# Side-Chain Substitutions in a Nanobody Directed at a HicB-like Antitoxin

The target is a HicB-like antitoxin domain-containing protein from Bacillota.

Target sequence: MKDRYIFAAIFDYADDGISVRFPDLPGAFSCGETDEEAFRMAKECLAVHLYGMEQDGEVIPEPTRTLDLRLHANESAVLVDVWMPPFRDYMAQKAVKKTLTITKWLNDAAEEANVNFSRILQDGLKSYLGVSDRKSYEKGPVE

Starting nanobody, numbered sequentially like the target: QVQLQESGGGLVQPGGSLRLSCAASGTSRVINLMGWYRQAPGKERELVASISFLGSTRYAESVEGRFTISRDNVKNTLYLQMNSLKPEDTAMYYCRDFEYGSWGQGTQVTVSS

Structure prediction before any mutation:
């Protein structure tokens, strides 16, 4: 089982947005209004689709080279990569305990403010890693 | 084969609210992108809102701020909360699975005074 994958996506540009598909992964479909949104959604689509294949025990195909793709006039080939371990952990809903040391003045100030240390740490890590851009994430997919 | 079952439609006064549900069955695999479409009489079916597995959402301009799409990934269920309903929201509402291309049979929403 590999941890990093790279697949070509096809971005199909139309008046009402960008459609995204993966030629090597039938059914892996997404969309966006801008290149930035379409790319971000393509990465998520790839992670979800590959995770489903892993869970089903399916053989993940070798990626087709972008040079070998057949594109129509309004289409571009875009390489999309994903790092799977954080997504697998999210799906497994694992919590890992970390023991940390912080300076006393900061600890005391944070305790005075009734800070949730775990939430702040996780938000900071997501921001650093570039994975914290979800509107509805506060609810979480699990109870 | 993915099967989609909508519910929650009905008759409501302008300014009212409804909550639509769509239960997905027939697959154990995660469905990444799901959405709601609507079709008013004499018009083409249009996208209302979509949501990815990780919660990224997109809304039609006509409903943004009034409608909220959500999903329960454990129950494999898609929701549409419709607030501040207007007569122009009257339509048949369809659930869609973008990965397998499935459609539900639709649930009617009627907004009238």
């Amino acid at each position: 089982m590999k941890d990093r994958y790279i697949f070509a996506a096809i971005f199909d540009y139309a008046d009402d947005g960008i459609s995204v598909r993966f030629p090597d992964l039938p059914g892996a479909f997404s969309c966006g209004e801008t290149d930035e949104e379409a790319f971000r959604m393509a990465k998520e689509c790839l992670a979800v689709h590959l995770y489903g294949m892993e869970q089903d025990g399916e053989v993940i195909p070798e990626p087709t080279r972008t040079l070998d793709l057949r594109l129509h006039a309004n289409e571009s080939a875009v390489l999309v990569d994903v790092w799977m371990p954080p997504f697998r952990d999210y799906m497994a809903q694992k919590a890992v305990k970390k023991t940390l040391t912080i300076t006393k003045w900061l600890n005391d100030a944070a305790e005075e403010a009734n800070v949730n240390f775990s939430r702040i740490l996780q938000d900071g890590l997501k921001s650093y890693l570039g994975v914290s851009d979800r509107k509805s994430y506060e609810k979480g997919p699990v109870e | 084969q993915v099967q989609l079952q909508e519910s929650g439609g009905g008759l409501v006064q302008p300014g009212g609210s409804l909550r639509l549900s769509c239960a997905a069955s027939g697959t154990s695999r995660v469905i990444n992108l799901m959405g709601w479409y609507r079709q008013a009489p004499g018009k083409e079916r249009e996208l209302v809102a979509s949501i990815s597995f990780l919660g990224s959402t997109r809304y039609a301009e006509s409903v943004e701020g009034r409608f909220t799409i959500s999903r329960d990934n454990v129950k494999n269920t898609l929701y549409l909360q419709m607030n501040s309903l207007k007569p122009e929201d009257t339509a048949m509402y369809y659930c869609r699975d973008f990965e397998y291309g499935s459609w539900g049979q639709g649930t009617q929403v009627t907004v009238s005074s």

All structures, and all verdicts on whether binding improves, declines or holds steady, are computed predictions rather than measurements.

## 1. S52P and L54K

The first mutant combines S52P and L54K in CDR2 and ranks worse than the starting design, which remains the incumbent. Proline restricts the backbone, and lysine replaces a hydrophobic side chain with a charged one. Neither design docks convincingly, so contacts cannot explain the difference.

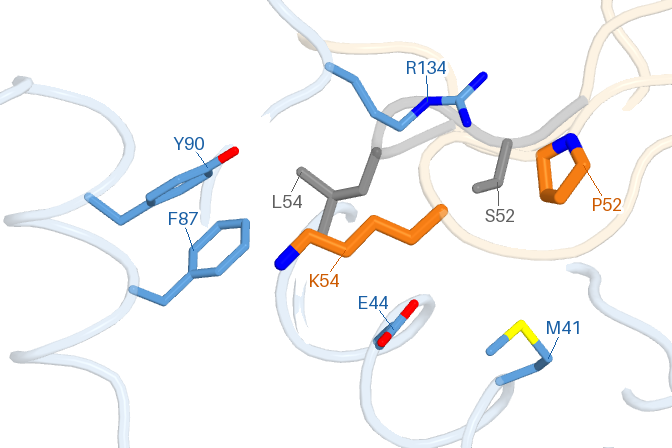
Binder substitutions S52P and L54K near target M41, E44, F87, Y90 and R134, with old side chains gray, new ones orange and target residues blue. Dashes in these pictures mark polar contacts in a single prediction; the text goes by what most predictions agree on, which may be fewer bonds.

## 2. V30S and S52I

Pairing V30S in CDR1 with S52I in CDR2 also ranks worse, and both are discarded. One position becomes polar and the other hydrophobic, but the binding geometry stays too uncertain to interpret either change.

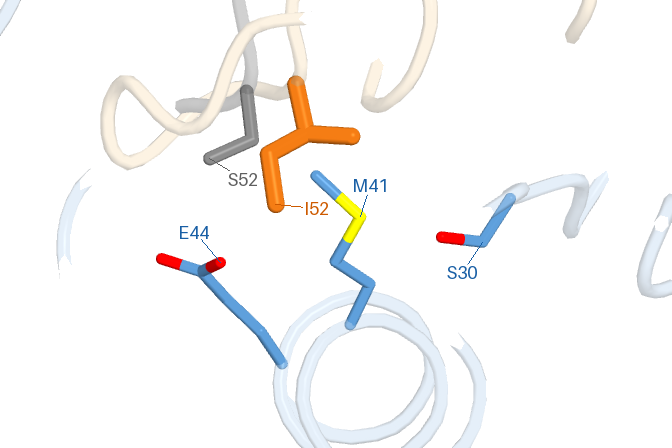
Binder S52I beside target S30, M41 and E44.

## 3. L54W and G55F

With L54W and G55F in CDR2, the mutant ranks better and becomes the incumbent. A credible complex now emerges. Binder W54 lies against target E44, Y90 and V131, and its backbone hydrogen-bonds to E44. Binder F55 rests on the target loop at V131 and S132. The broad aromatic rings probably supply surface that leucine and glycine could not, although their individual contributions are unresolved.

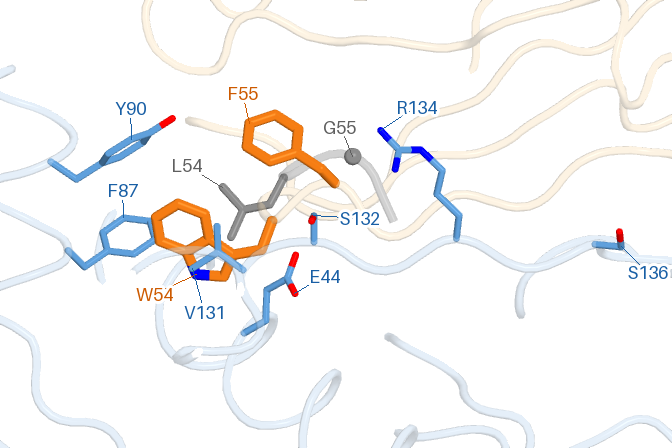
Binder L54W and G55F with target residues including E44, F87, Y90, V131 and S132.

## 4. V30P

The CDR1 substitution V30P ranks far better and is carried forward. Valine touches target V48, Y51 and M91, whereas proline keeps only V48 and Y51. The nanobody also shifts: its R29 gains a hydrogen bond to the backbone of target G52, its W54 reaches target F87, and its S56 hydrogen-bonds to target R40. Proline may therefore help by shaping the loop so that other residues seat more favorably.

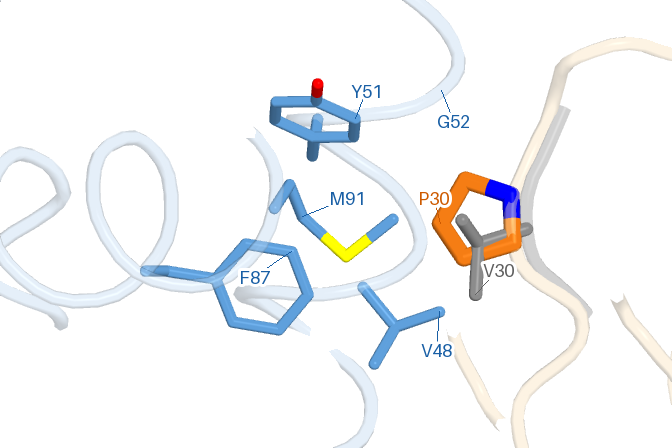
Binder V30P among target V48, Y51, G52, F87 and M91.

## 5. R29K and F98W

A mutant carrying R29K in CDR1 and F98W in CDR3 ranks worse, leaving the incumbent in place. Lysine preserves arginine's salt bridges to target D56 and E58, but loses the hydrogen bond to the G52 backbone and the packing on M53. Binder residue 98 only grazes the target as either aromatic. The nanobody moves, parting its F55 from target S132 and its E99 from target G27. Arginine may offer more than charge here, though the bulkier tryptophan could also be responsible.

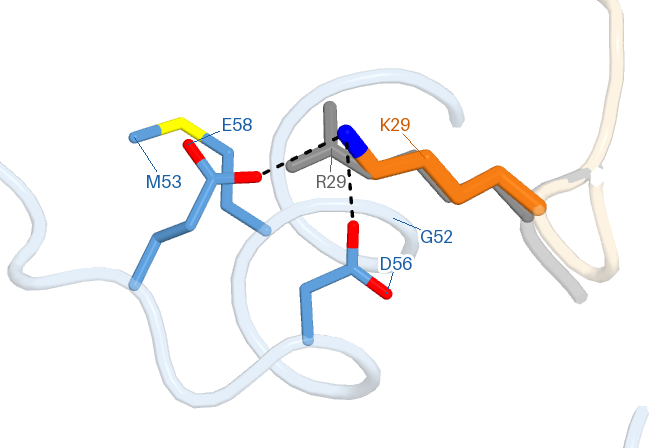
Binder R29K facing target G52, M53, D56 and E58.

## 6. N32D and R58S

Together, N32D in CDR1 and R58S in CDR2 rank far worse and are dropped. In the incumbent, binder N32 packs against target C45 and V48, while binder R58 forms salt bridges with target E33 and E37. The mutant has no reliable docked position. Adding a negative charge and removing a positive one plausibly both disfavor this acidic surface, but the effects cannot be separated.

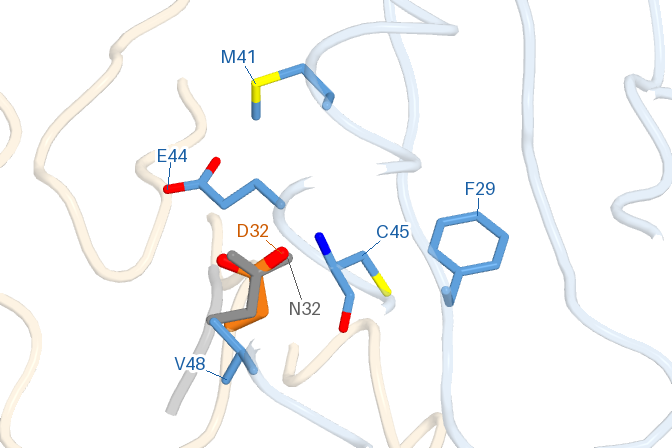
Binder N32D near target F29, M41, E44, C45 and V48.

## 7. W54P and R58A

The CDR2 pair W54P and R58A likewise ranks far worse and is not retained. No dependable complex is predicted. Proline lacks both a backbone NH and the large ring that covers target E44, F87, Y90 and V131, while alanine cannot pair with target E33 or E37. Either loss could account for the result.

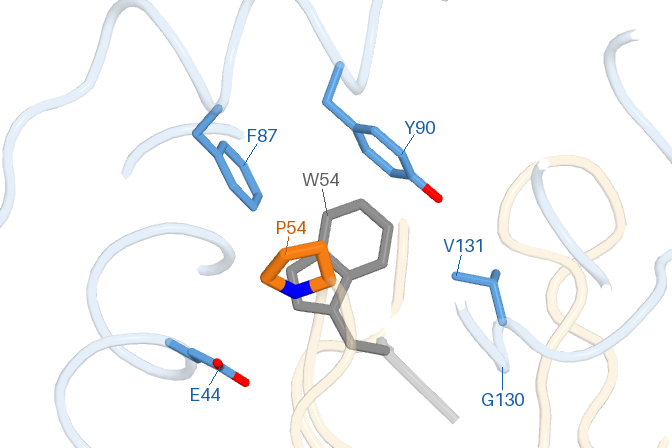
Binder W54P with target E44, F87, Y90, G130 and V131.

## 8. F53L

On its own, F53L in CDR2 ranks far worse, so phenylalanine stays. Binder F53 makes a backbone hydrogen bond to target E44 and nestles among the helical residues E44, V48, F87, Y90 and M91. With leucine, the binding mode becomes uncertain. Hydrophobicity alone appears insufficient, and this site probably needs the size and flat shape of the ring.

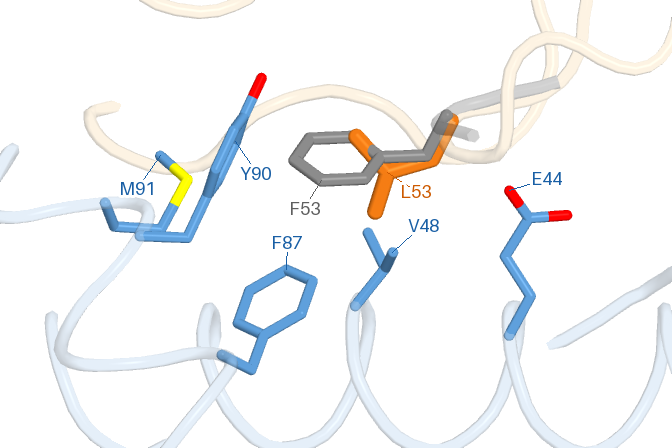
Binder F53L, overlaid on the earlier design's pose, among target E44, V48, F87, Y90 and M91.

## 9. S56T and Y100R

Introducing S56T in CDR2 and Y100R in CDR3 yields a mutant that ranks better and takes over as the incumbent. Threonine, like serine, hydrogen-bonds to target R40 and packs on M41. Binder residue 100 has no persistent target contact in either form, and binder E99 loses its packing on target G27 and its hydrogen bond to H49. These contacts do not explain the gain. Threonine's extra methyl group or a more positive net charge might contribute.

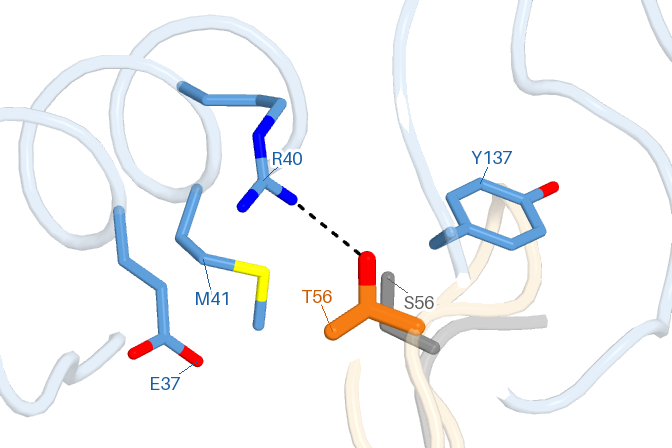
Binder S56T beside target E37, R40, M41 and Y137.

## 10. P30V and N32L

The CDR1 substitutions P30V and N32L rank far worse and are set aside. Valine keeps target V48 but exchanges Y51 for M91. Leucine extends asparagine's contacts with target C45 and V48 to S30, M41 and E44. Elsewhere, packing is lost between binder R29 and target D56, binder F53 and target E44, and binder W54 and target F87. Added local contact thus need not improve the whole interface. The result agrees with the preference for proline in mutant 4, leaving leucine's own effect unknown.

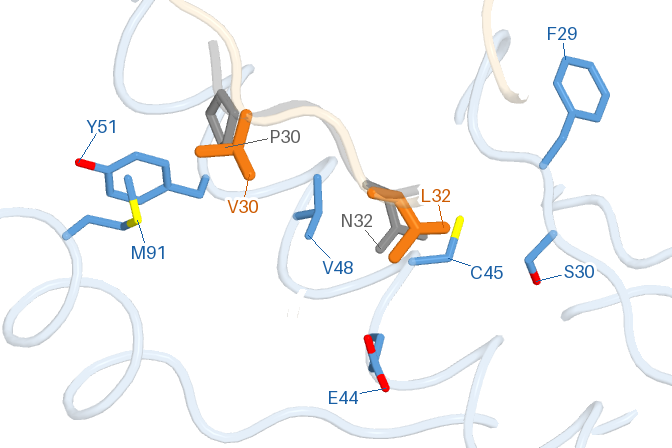
Binder P30V and N32L with target residues including S30, E44, C45, V48, Y51 and M91.

## 11. R29Y and F55P

Combining R29Y in CDR1 with F55P in CDR2 ranks far worse, and the incumbent stands. The mutant finds no convincing placement on the target. Tyrosine cannot reproduce the salt bridges to target D56 and E58. Proline removes the ring lying along target V131, S132 and D133 and may distort CDR2. Both are plausible causes.

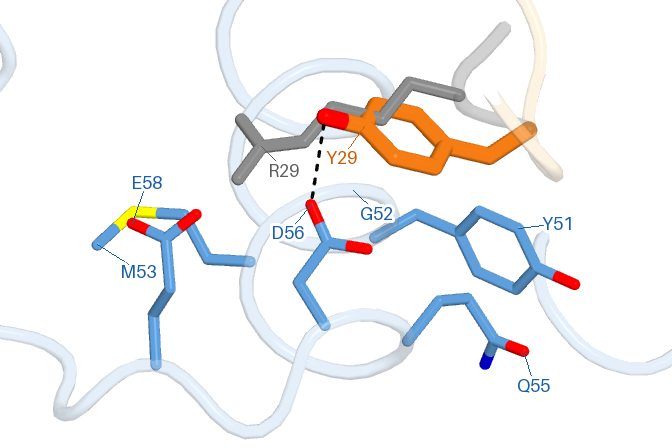
Binder R29Y near target Y51, G52, M53, Q55, D56 and E58.

## 12. W54G

The single CDR2 substitution W54G ranks far worse and is rejected. The backbone hydrogen bond to target E44 survives, but the packing on E44, F87, Y90 and V131 disappears. Binder S52 also loses target M41, and binder F55 loses target V131 and S132. Tryptophan therefore seems both to anchor the loop and to support its neighbors, and glycine's flexibility may compound the loss.

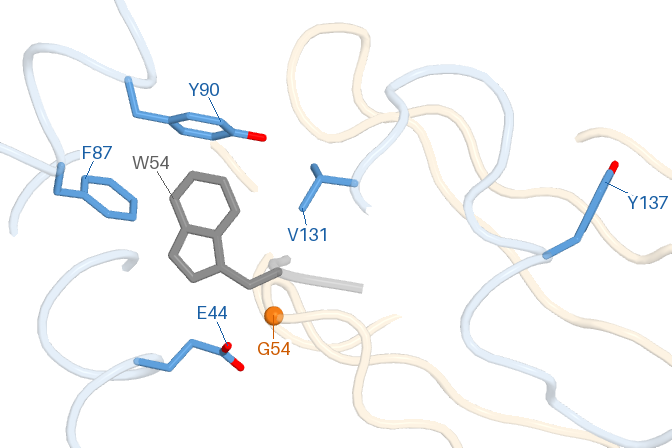
Binder W54G with target E44, F87, Y90, V131 and Y137.

## 13. E99N

E99N, in CDR3, ranks better and establishes a new incumbent. Glutamate merely brushes target G27, A28, F29 and C45, whereas asparagine hydrogen-bonds to the backbone of G27 and F29, where a loop enters a strand. The short, neutral amide can donate hydrogen bonds as well as accept them, which probably suits this exposed backbone. Removing a negative charge may also help.

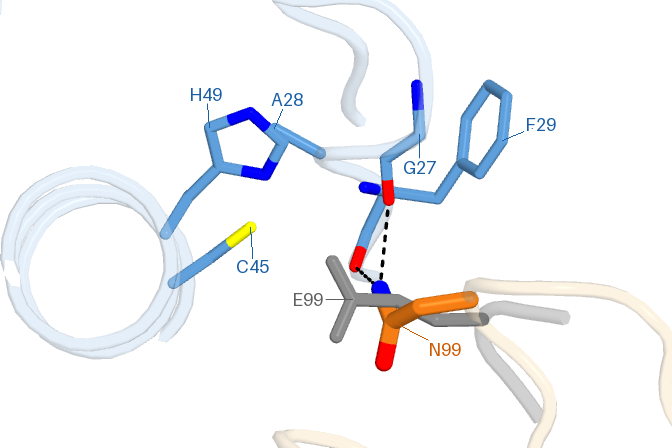
Binder E99N beside target G27, A28, F29, C45 and H49.

## 14. S28N

With S28N in CDR1, the mutant ranks about the same, and serine is kept. Binder S28 hydrogen-bonds to target D56, while asparagine makes no lasting contact. That bond evidently adds little to predicted binding, perhaps because binder R29 already engages the same aspartate.

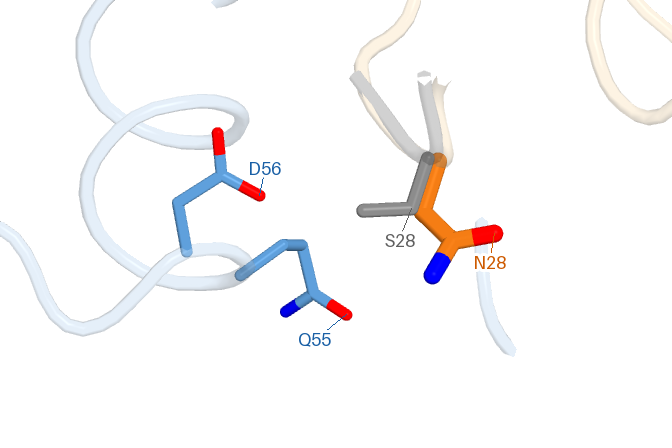
Binder S28N near target Q55 and D56.

## 15. M34L

The ranking is essentially unchanged by M34L in CDR1, which is not adopted. Neither side chain consistently touches the target, so this conservative hydrophobic exchange has little apparent bearing on the interface.

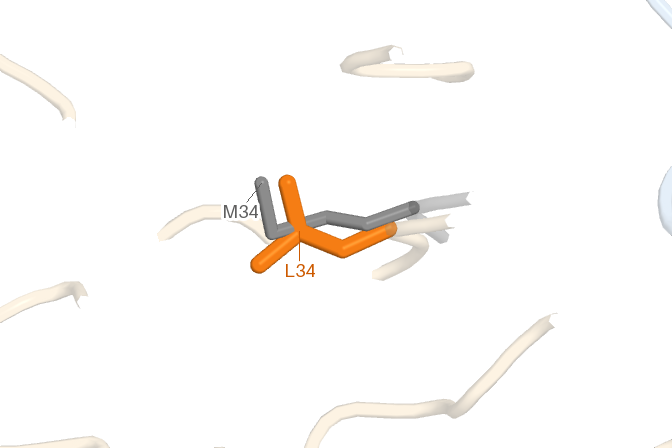
Binder M34L, with no target residue close enough to be drawn.

## 16. S28N and I31L

A mutant with S28N and I31L, both in CDR1, ranks level with the incumbent and does not replace it. The hydrogen bond to target D56 is again lost, and leucine, like isoleucine, only skims target V48. Binder N32 also loses its packing on target C45, at no evident cost.

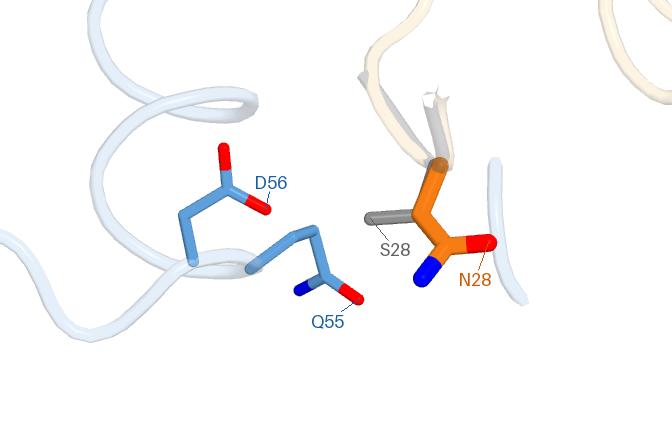
Binder S28N alongside target Q55 and D56.

## 17. S28N and F98L

S28N in CDR1 with F98L in CDR3 also ranks about the same, and neither is kept. Asparagine gives up the bond to target D56 for a faint contact with Q55. Leucine just reaches target F29, where the incumbent's phenylalanine has no stable contact. Both positions appear peripheral.

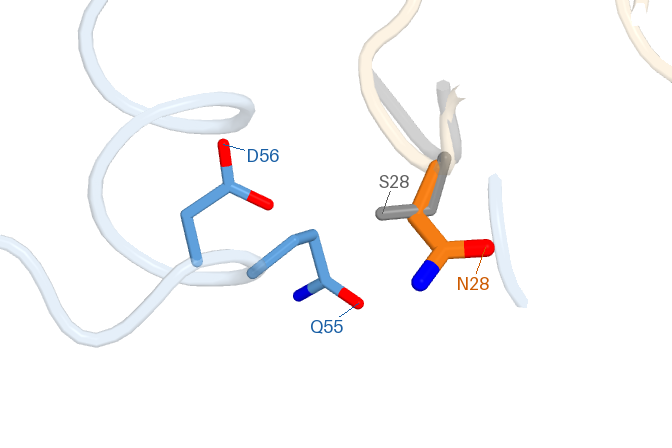
Binder S28N next to target Q55 and D56.

## The resulting design and the target's preferences

The best design overall is mutant 13, which carries V30P, L54W, G55F, S56T, E99N and Y100R. It ranks far better than the starting nanobody and has a confidently predicted interface.

Final sequence: QVQLQESGGGLVQPGGSLRLSCAASGTSRPINLMGWYRQAPGKERELVASISFWFTTRYAESVEGRFTISRDNVKNTLYLQMNSLKPEDTAMYYCRDFNRGSWGQGTQVTVSS

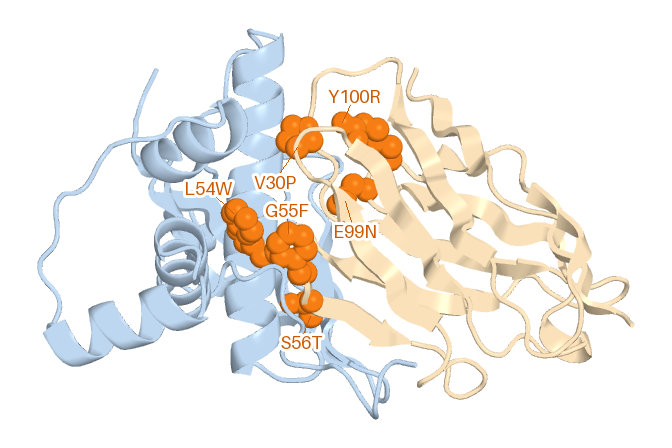
The final complex, with the target pale blue, the binder pale orange and side chains that differ from the start shown as orange spheres.

The predictions favor an aromatic CDR2 core. Binder F53 and W54 cover the helical surface around target E44, F87 and Y90, and single substitutions support the importance of each. Beside them, binder F55 meets target S132 and D133, while framework N73 and V74 touch target Y90 and Q93. In CDR1, proline is preferred to valine at position 30, against target V48 and Y51.

Around this core, the models favor complementary polar groups: binder R29 for target D56, E58 and the G52 backbone, binder R58 for target E37, a small hydroxyl side chain at 56 for target R40, and asparagine at 99 for the target backbone at G27 and F29. The case for these two arginines and for positions 55 and 56 is less direct, since they change only in paired substitutions. Binder positions 28, 31, 34 and 98 tolerate modest changes without gain.

The predictions argue most clearly against shrinking F53 or W54. More tentatively, they discourage proline in CDR2, replacing N32, losing the arginines that face acidic patches, and adding negative charge at the interface.